# Fitting an antibody to the strands and chain ends of ExbD

This site posed a problem of mixed chemistry. Hydrophobic side chains on β-strands lay among acidic, basic and amide groups, with both ends of the chain nearby. A binder had to cover the greasy surface without burying a charge or leaving a backbone group unpaired.

The target was the biopolymer transporter ExbD from an Acidobacteriota bacterium, possibly a single domain of it, and the binder was an antibody Fv. All structures and binding effects described here came from prediction rather than measurement.

Target sequence: MIRDDVVVIQVLADGTLRINQEPVSWERLGNRIEEVFKLRATRVAFIRGDGAVEFGVVAKVIDVMHTSGIASVGLLTPDLEKGLGQF

Starting Fv: VH: QVQLVQSGGGLVQPGGSLRVSCAASGFTFSRFNMDWVRQAPGKGFEWVGRSRAKVFFYTTEYAASVRGRFTISRHTSEDLLYLELNTVKTEDTAVYFCARIVYRLRKDTFGIIGLDIWGQGTMVTVSS VL: DIQMTQSPSSVSASVGDRVIITCRASQGIDSSLAWYQQKPGRAPRLLIYDASNLHSGVPSRFSGRGSGTEFTLTINSLQPEDFATYYCQQSFSAPSTFGGGTKVEIK

Predicted starting complex, target first:
Amino acid sequence: MIRDDVVVIQVLADGTLRINQEPVSWERLGNRIEEVFKLRATRVAFIRGDGAVEFGVVAKVIDVMHTSGIASVGLLTPDLEKGLGQF
Amino acid sequence: QVQLVQSGGGLVQPGGSLRVSCAASGFTFSRFNMDWVRQAPGKGFEWVGRSRAKVFFYTTEYAASVRGRFTISRHTSEDLLYLELNTVKTEDTAVYFCARIVYRLRKDTFGIIGLDIWGQGTMVTVSS
Amino acid sequence: DIQMTQSPSSVSASVGDRVIITCRASQGIDSSLAWYQQKPGRAPRLLIYDASNLHSGVPSRFSGRGSGTEFTLTINSLQPEDFATYYCQQSFSAPSTFGGGTKVEIK
């Protein structure tokens, strides 16, 4: 089954990572990304970070995503969330 | 006033090409994913393809039945959505609709929830 | 692909009747289902999204229920303007797919 939703990777304030509400370790992140995108129609990911998250942590997630074959990565800011065409 | 106004269409021979256009007004076109959906005479609907919003890097997706033959694109400065039908078959005869996708951002995903604005439809007839 | 099966294919009804239309998915789609109304020669109109949420401007006599594989659209007191064909659509799995439609016609 190929899902038609868009993946959001969460970086919490304490530096922990989640995909689909499930925690993922840094060492497993690349494998988890490959698993998730194998079954996705949209090969674009967003990173949502808590406001205090360091840029270096976000950059590390982006690097893992690129090495896992996901070249199109965006940051999901509060302003972007509000600007998406929602009801 | 939010609207989608379509143009183009008509009669085309098998193997030929045709372009259908969809003009958006009353909303920020670049912020919305857009679908092409077709309805054969007297039949239901078939999803044809998608043009994703700027935030999704304007990526496209196609139904298997048209992949490699149809092209979806945007003229971003003119708020136009295009569907180019190439190498057409009689099975491609339908009314083609452009439609605006709305979605809801949920905690961990963006979910597509429906097509809230539709163009008026453009008839394409593939016949010898 | 997820197949969407609508029943009945048509129904004859009178003004004031309750009409119930069923949509079944071949696989679970959570609540990712929309309902549309289409009149002849016209574009469809979104009625219900996420299985049960009424779209803006849609009369409250329309309601939707269901999750997983079984969904219903109910028109609680049929009005003259409700004679149309109704379609469900899933957007859970690519490609998005539609039901075959249910024509509601005057008895």

H: and L: mark the antibody's heavy and light chains, and unprefixed residues belong to the target. Numbering runs sequentially along each chain, not by an antibody scheme. A script chose the mutations, making each mutant from the best design so far, called the template.

## CDR-H3 beside E81

As I read the prediction, H:L105D was a large loss for binding. The leucine had packed against E81, on a target helix, whereas the mutant could not be placed reliably. Aspartate probably both removed hydrophobic surface and set one acid against another.

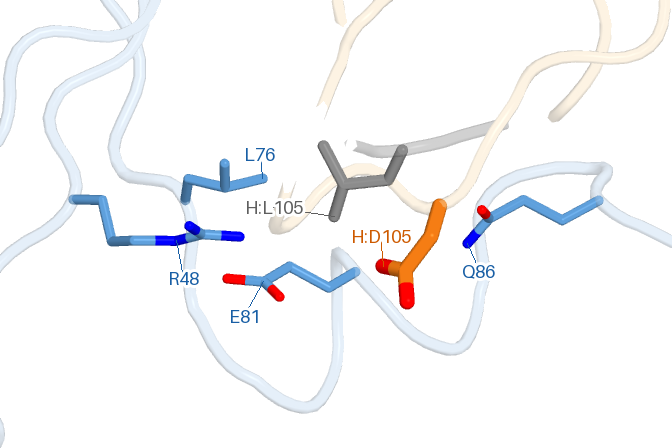
H:L105D is laid onto the earlier pose near R48, L76, E81 and Q86, with the old side chain gray, the new one orange and target residues blue. These views use one predicted model apiece and draw its polar contacts as dashes; the description keeps to bonds found in a majority of the models.

Under the H:Y103R+H:L105H mutant, interaction was predicted to be disfavoured. H:Y103 had only grazed L84, G85 and Q86, while H:L105 had rested on E81. With no dependable model of the new complex, neither mutation could be singled out.

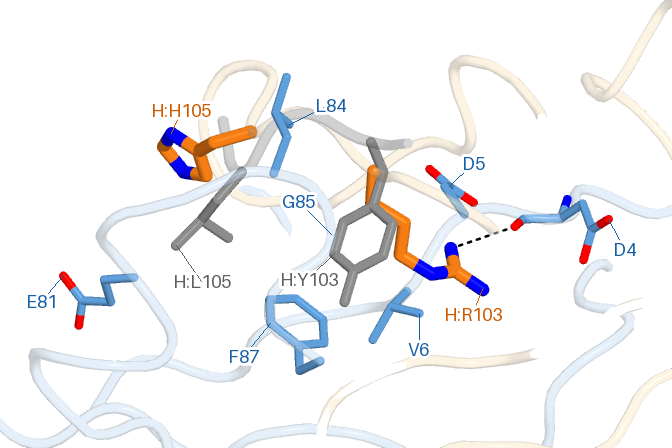
H:Y103R+H:L105H is shown with D4, D5, V6, E81, L84, G85 and F87.

My reading was that H:L105V+L:Y49F weakened predicted binding. Valine shortened the side chain that had reached E81, and phenylalanine removed a hydroxyl from the framework ring that had lain against F87. Both changes were conservative, yet the pose became uncertain, leaving the cause unresolved.

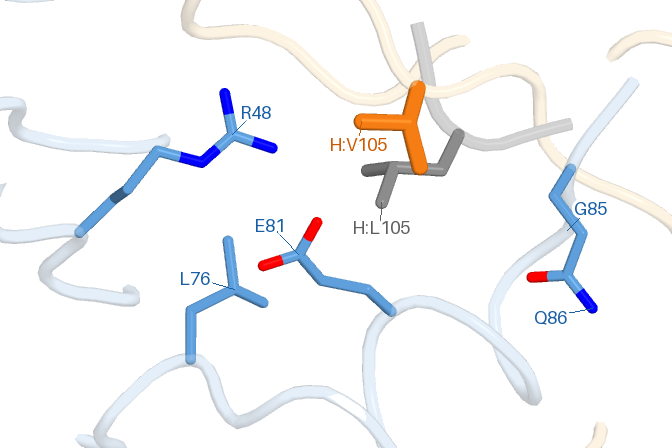
H:L105V is shown with R48, L76, E81, G85 and Q86.

## CDR-H3 along the strand edge

Bearing H:D108M, the binder was predicted to bind far more strongly. The aspartate had hydrogen-bonded to Q10 and touched N20 and Q21. Methionine instead packed against V8, Q10 and R48, and its backbone paired with that of V8, extending the pairing between H:F110 and V6. A flexible, uncharged chain probably suited this surface because even glutamine and arginine offer hydrocarbon stems to pack against.

Elsewhere, H:R31, H:N33 and H:A53 gained contact with F87, while packing on V44, L80 and L84 was lost. This mutant became the template.

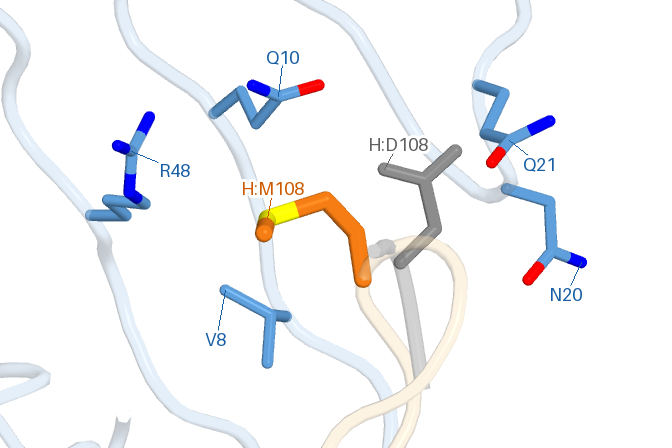
H:D108M is shown with V8, Q10, N20, Q21 and R48.

To my eye, H:F57L+H:K107L+H:G111A made little difference to predicted binding. Leucine at H:57 loosened the contact with S72, leucine at H:107 touched Q21 as lysine had, and H:111 still only brushed D5. H:Y103 gained a backbone hydrogen bond with G85. These positions seemed tolerant, although opposing effects could have cancelled. The template was kept.

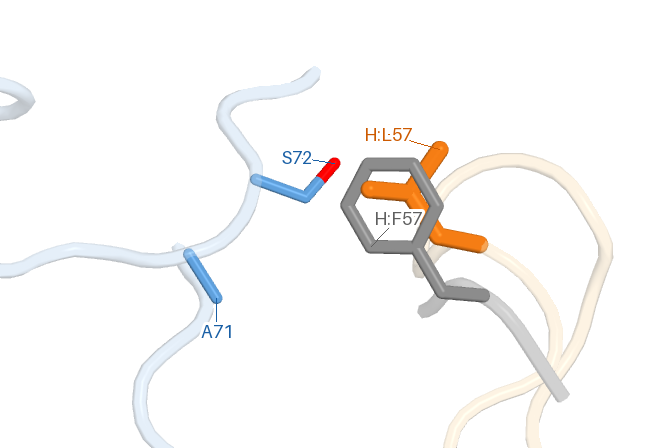
H:F57L is shown with A71 and S72.

With H:Y103K, the modelled interaction was strongly disfavoured. In this template, the tyrosine packed against F87 and its backbone hydrogen-bonded to Q86. The lysine mutant had no trustworthy pose, perhaps because a slender chain could not replace a flat group beside F87.

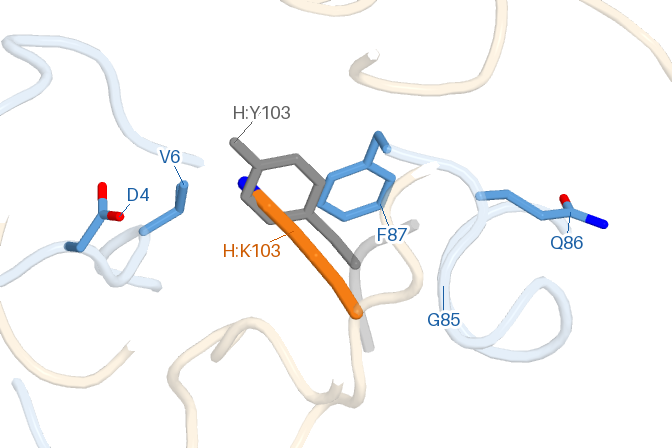
H:Y103K is shown with D4, V6, G85, Q86 and F87.

I took the prediction for H:L105K to mean much weaker binding. Lysine turned the packing on E81 into a salt bridge, but also brought positive charge close to R48. H:M108 lost its contact with R48 and picked up Q21, and H:A53 left F87. Between oppositely charged neighbours, either charge probably met repulsion, which would favour a neutral residue long enough to pack on E81.

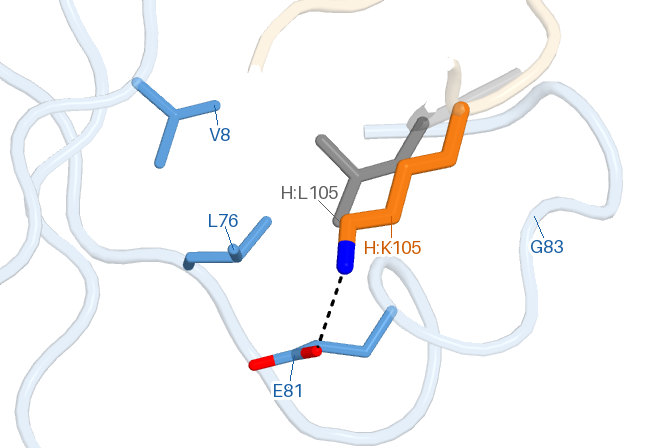
H:L105K is shown with V8, L76, E81 and G83.

## Around D4 and the target's C terminus

Carrying H:Y103R+L:F92Y, the binder was expected to bind more strongly. Arginine kept the tyrosine's contacts with Q86 and F87, adding a salt bridge to D4 and hydrogen bonds to the backbones of D4 and F87. Its flat guanidinium group can pack and donate several hydrogen bonds at once, which might explain the contrast with lysine. H:R52 also gained a salt bridge to D4, though H:R31 and H:N33 lost their packing on F87, and H:F56 traded F46 for T42.

L:Y92 still packed on M1 and R3, but this model lacked the earlier backbone hydrogen bonds to R3 and D4. The contacts pointed toward arginine, but it was never tested alone, and its earlier pairing with H:L105H on the starting design had fared worse. Both mutations entered the template.

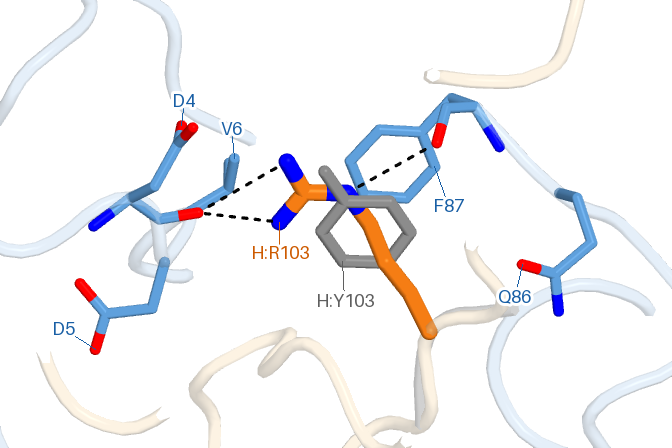
H:Y103R is shown with D4, D5, V6, Q86 and F87.

In my view of the prediction, H:F32T+H:A53F+H:I112R was a heavy loss for binding. It shrank the residue resting on Q86, enlarged one that skimmed F87, and put a charge where isoleucine had packed on D4. No reliable pose emerged. Crowding near F87, or one arginine too many around D4, was plausible but unproven.

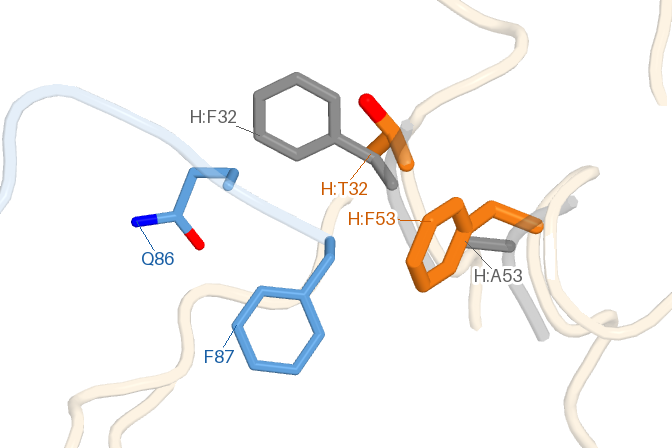
H:A53F+H:F32T is laid onto the earlier pose beside Q86 and F87.

For H:F56R+H:F110D+L:S93H, the computed interaction was sharply disfavoured. H:F56 had covered V6, T42, V44 and F87, H:F110 had covered V8, F46, L76 and F87, and L:S93 had touched M1. The mutant could not be positioned with confidence. Charges on this largely hydrophobic surface would be costly to bury, although the mutations' separate effects were unknown.

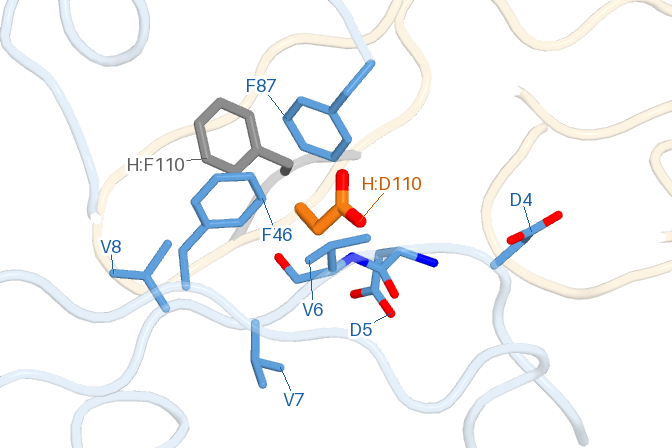
H:F110D is laid onto the earlier pose with D4, D5, V6, V7, V8, F46 and F87.

My reading of H:F32W+H:N33T+H:F57H was that it strengthened predicted binding. Tryptophan kept the packing on Q86 with a broader ring. Threonine hydrogen-bonded to the backbone of F87, which asparagine had scarcely reached. Histidine remained marginal beside S72, and H:V102 lost contact with Q86. A firmer hold on the chain end was a reasonable explanation, but no single mutation could take the credit. All three were carried forward.

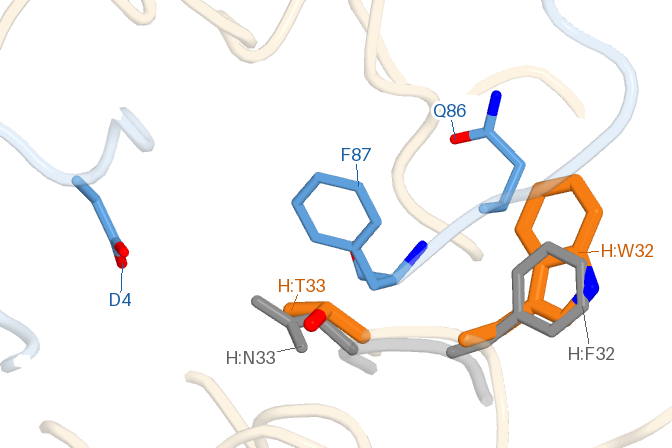
H:F32W+H:N33T is shown with D4, Q86 and F87.

## The surface around V6 and V8

Bearing H:F110G, the binder was predicted to bind much less strongly. Glycine kept the backbone bond to V6 but gave up the ring's packing on V8, F46, L76, L80 and F87. H:M108 also lost its backbone bond to V8, and new contacts from H:W32, H:V55 and H:R103 did not compensate. The ring apparently both filled the hydrophobic surface and steadied the strand pairing.

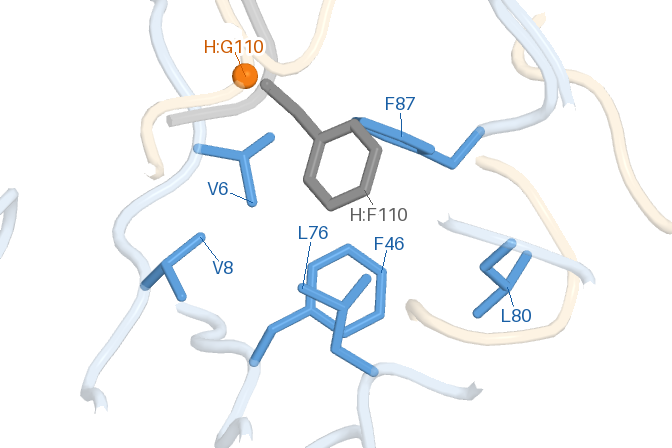
H:F110G is shown with V6, V8, F46, L76, L80 and F87.

As I saw it, H:M108F was a large predicted loss for binding. Phenylalanine kept the backbone bond to V8 and contact with Q10, but lay against N20 and Q21 in place of V8 and R48. H:K107 lost Q21, while H:T109 gained a hydrogen bond to D5. Hydrophobicity alone was evidently insufficient, and the rigid ring probably could not follow methionine's path.

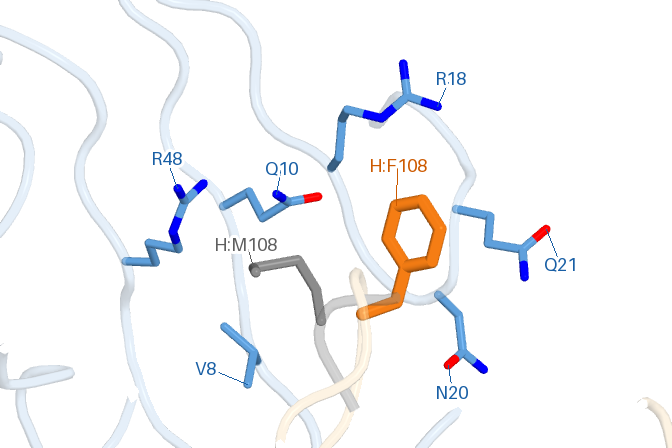
H:M108F is shown with V8, Q10, R18, N20, Q21 and R48.

Under H:F110S+L:A94P, predicted binding was heavily disfavoured, and no credible pose remained. Serine removed the ring that had covered V8 and its hydrophobic neighbours. Proline has no backbone NH, so it may also have disrupted the hydrogen bond between L:A94 and I2. Either change could have contributed.

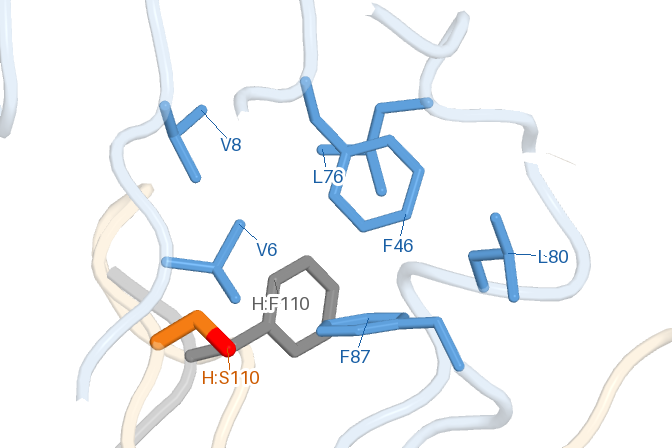
H:F110S is shown with V6, V8, F46, L76, L80 and F87.

I read H:H57Q+H:M108V as greatly weakening predicted binding. Glutamine lost the already faint contact with S72. Valine kept the backbone bond to V8 but, like phenylalanine, packed on Q10, N20 and Q21 instead of bridging V8 and R48. That recurring shift made H:108 the likelier cause.

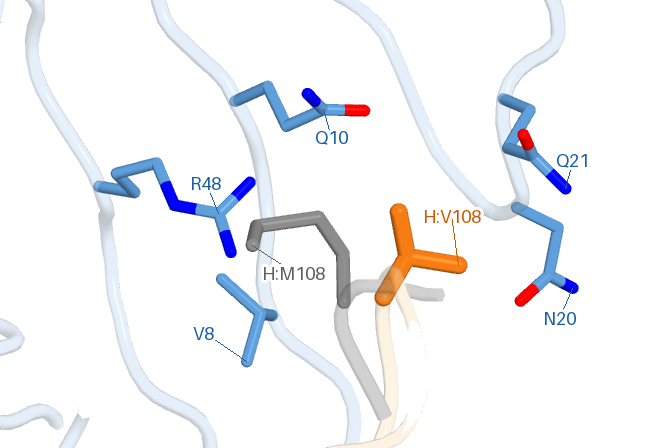
H:M108V is shown with V8, Q10, N20, Q21 and R48.

With H:H57F+H:M108D+H:F110L, the binder was expected to bind far less strongly. Phenylalanine at H:57 packed on S72. Aspartate turned toward N20 and Q21, hydrogen-bonding to the Q21 backbone, and H:L105 picked up R48. Leucine at H:110 covered V6, V8, F46 and F87 but missed L76 and L80. Both backbone bonds to the strand survived, suggesting that pairing needed the support of well-fitted side chains.

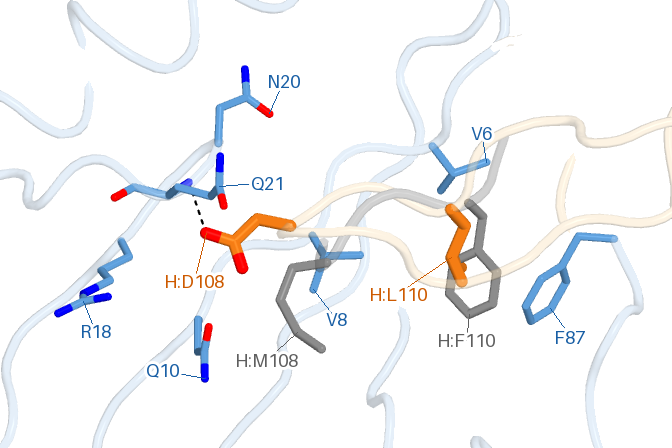
H:F110L+H:M108D is shown with V6, V8, Q10, R18, N20, Q21 and F87.

## The interface as a whole

The best design carried H:F32W+H:N33T+H:F57H+H:Y103R+H:D108M+L:F92Y. It had a confidently modelled interface and was predicted to bind far better than the starting Fv.

Final Fv: VH: QVQLVQSGGGLVQPGGSLRVSCAASGFTFSRWTMDWVRQAPGKGFEWVGRSRAKVFHYTTEYAASVRGRFTISRHTSEDLLYLELNTVKTEDTAVYFCARIVRRLRKMTFGIIGLDIWGQGTMVTVSS VL: DIQMTQSPSSVSASVGDRVIITCRASQGIDSSLAWYQQKPGRAPRLLIYDASNLHSGVPSRFSGRGSGTEFTLTINSLQPEDFATYYCQQSYSAPSTFGGGTKVEIK

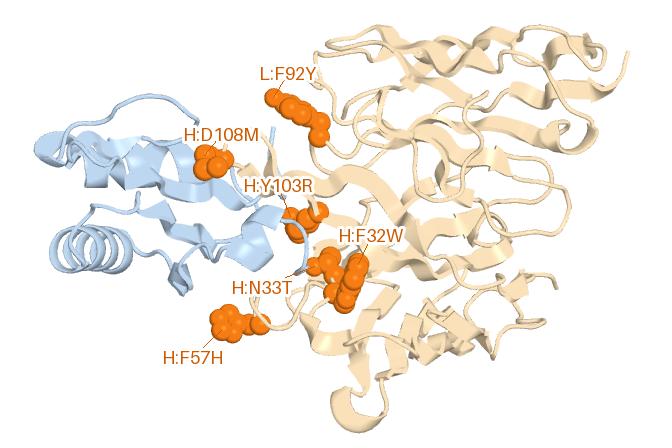
The whole final complex is shown with the target pale blue, the binder pale orange and side chains that differ from the start as orange spheres.

The predictions favoured a CDR-H3 whose backbone paired with V6 and V8, supported by a long, flexible, uncharged methionine at H:108 and an aromatic ring at H:110. Leucine was preferred at H:105, against E81. Around D4, the best model used arginines at H:50, H:52 and H:103. H:W32, H:T33, H:F56 and H:R103 held the Q86–F87 end through packing and hydrogen bonds, while L:92 to L:94 held the N terminus. Support for these outer positions came from contacts and combined mutations, so it was less direct.

The predictions argued against charge at H:105, lysine at H:103, rigid, short or acidic side chains at H:108, and small or charged ones at H:110. Above all, they favoured preserving the packing across V8, F46, R48 and L76.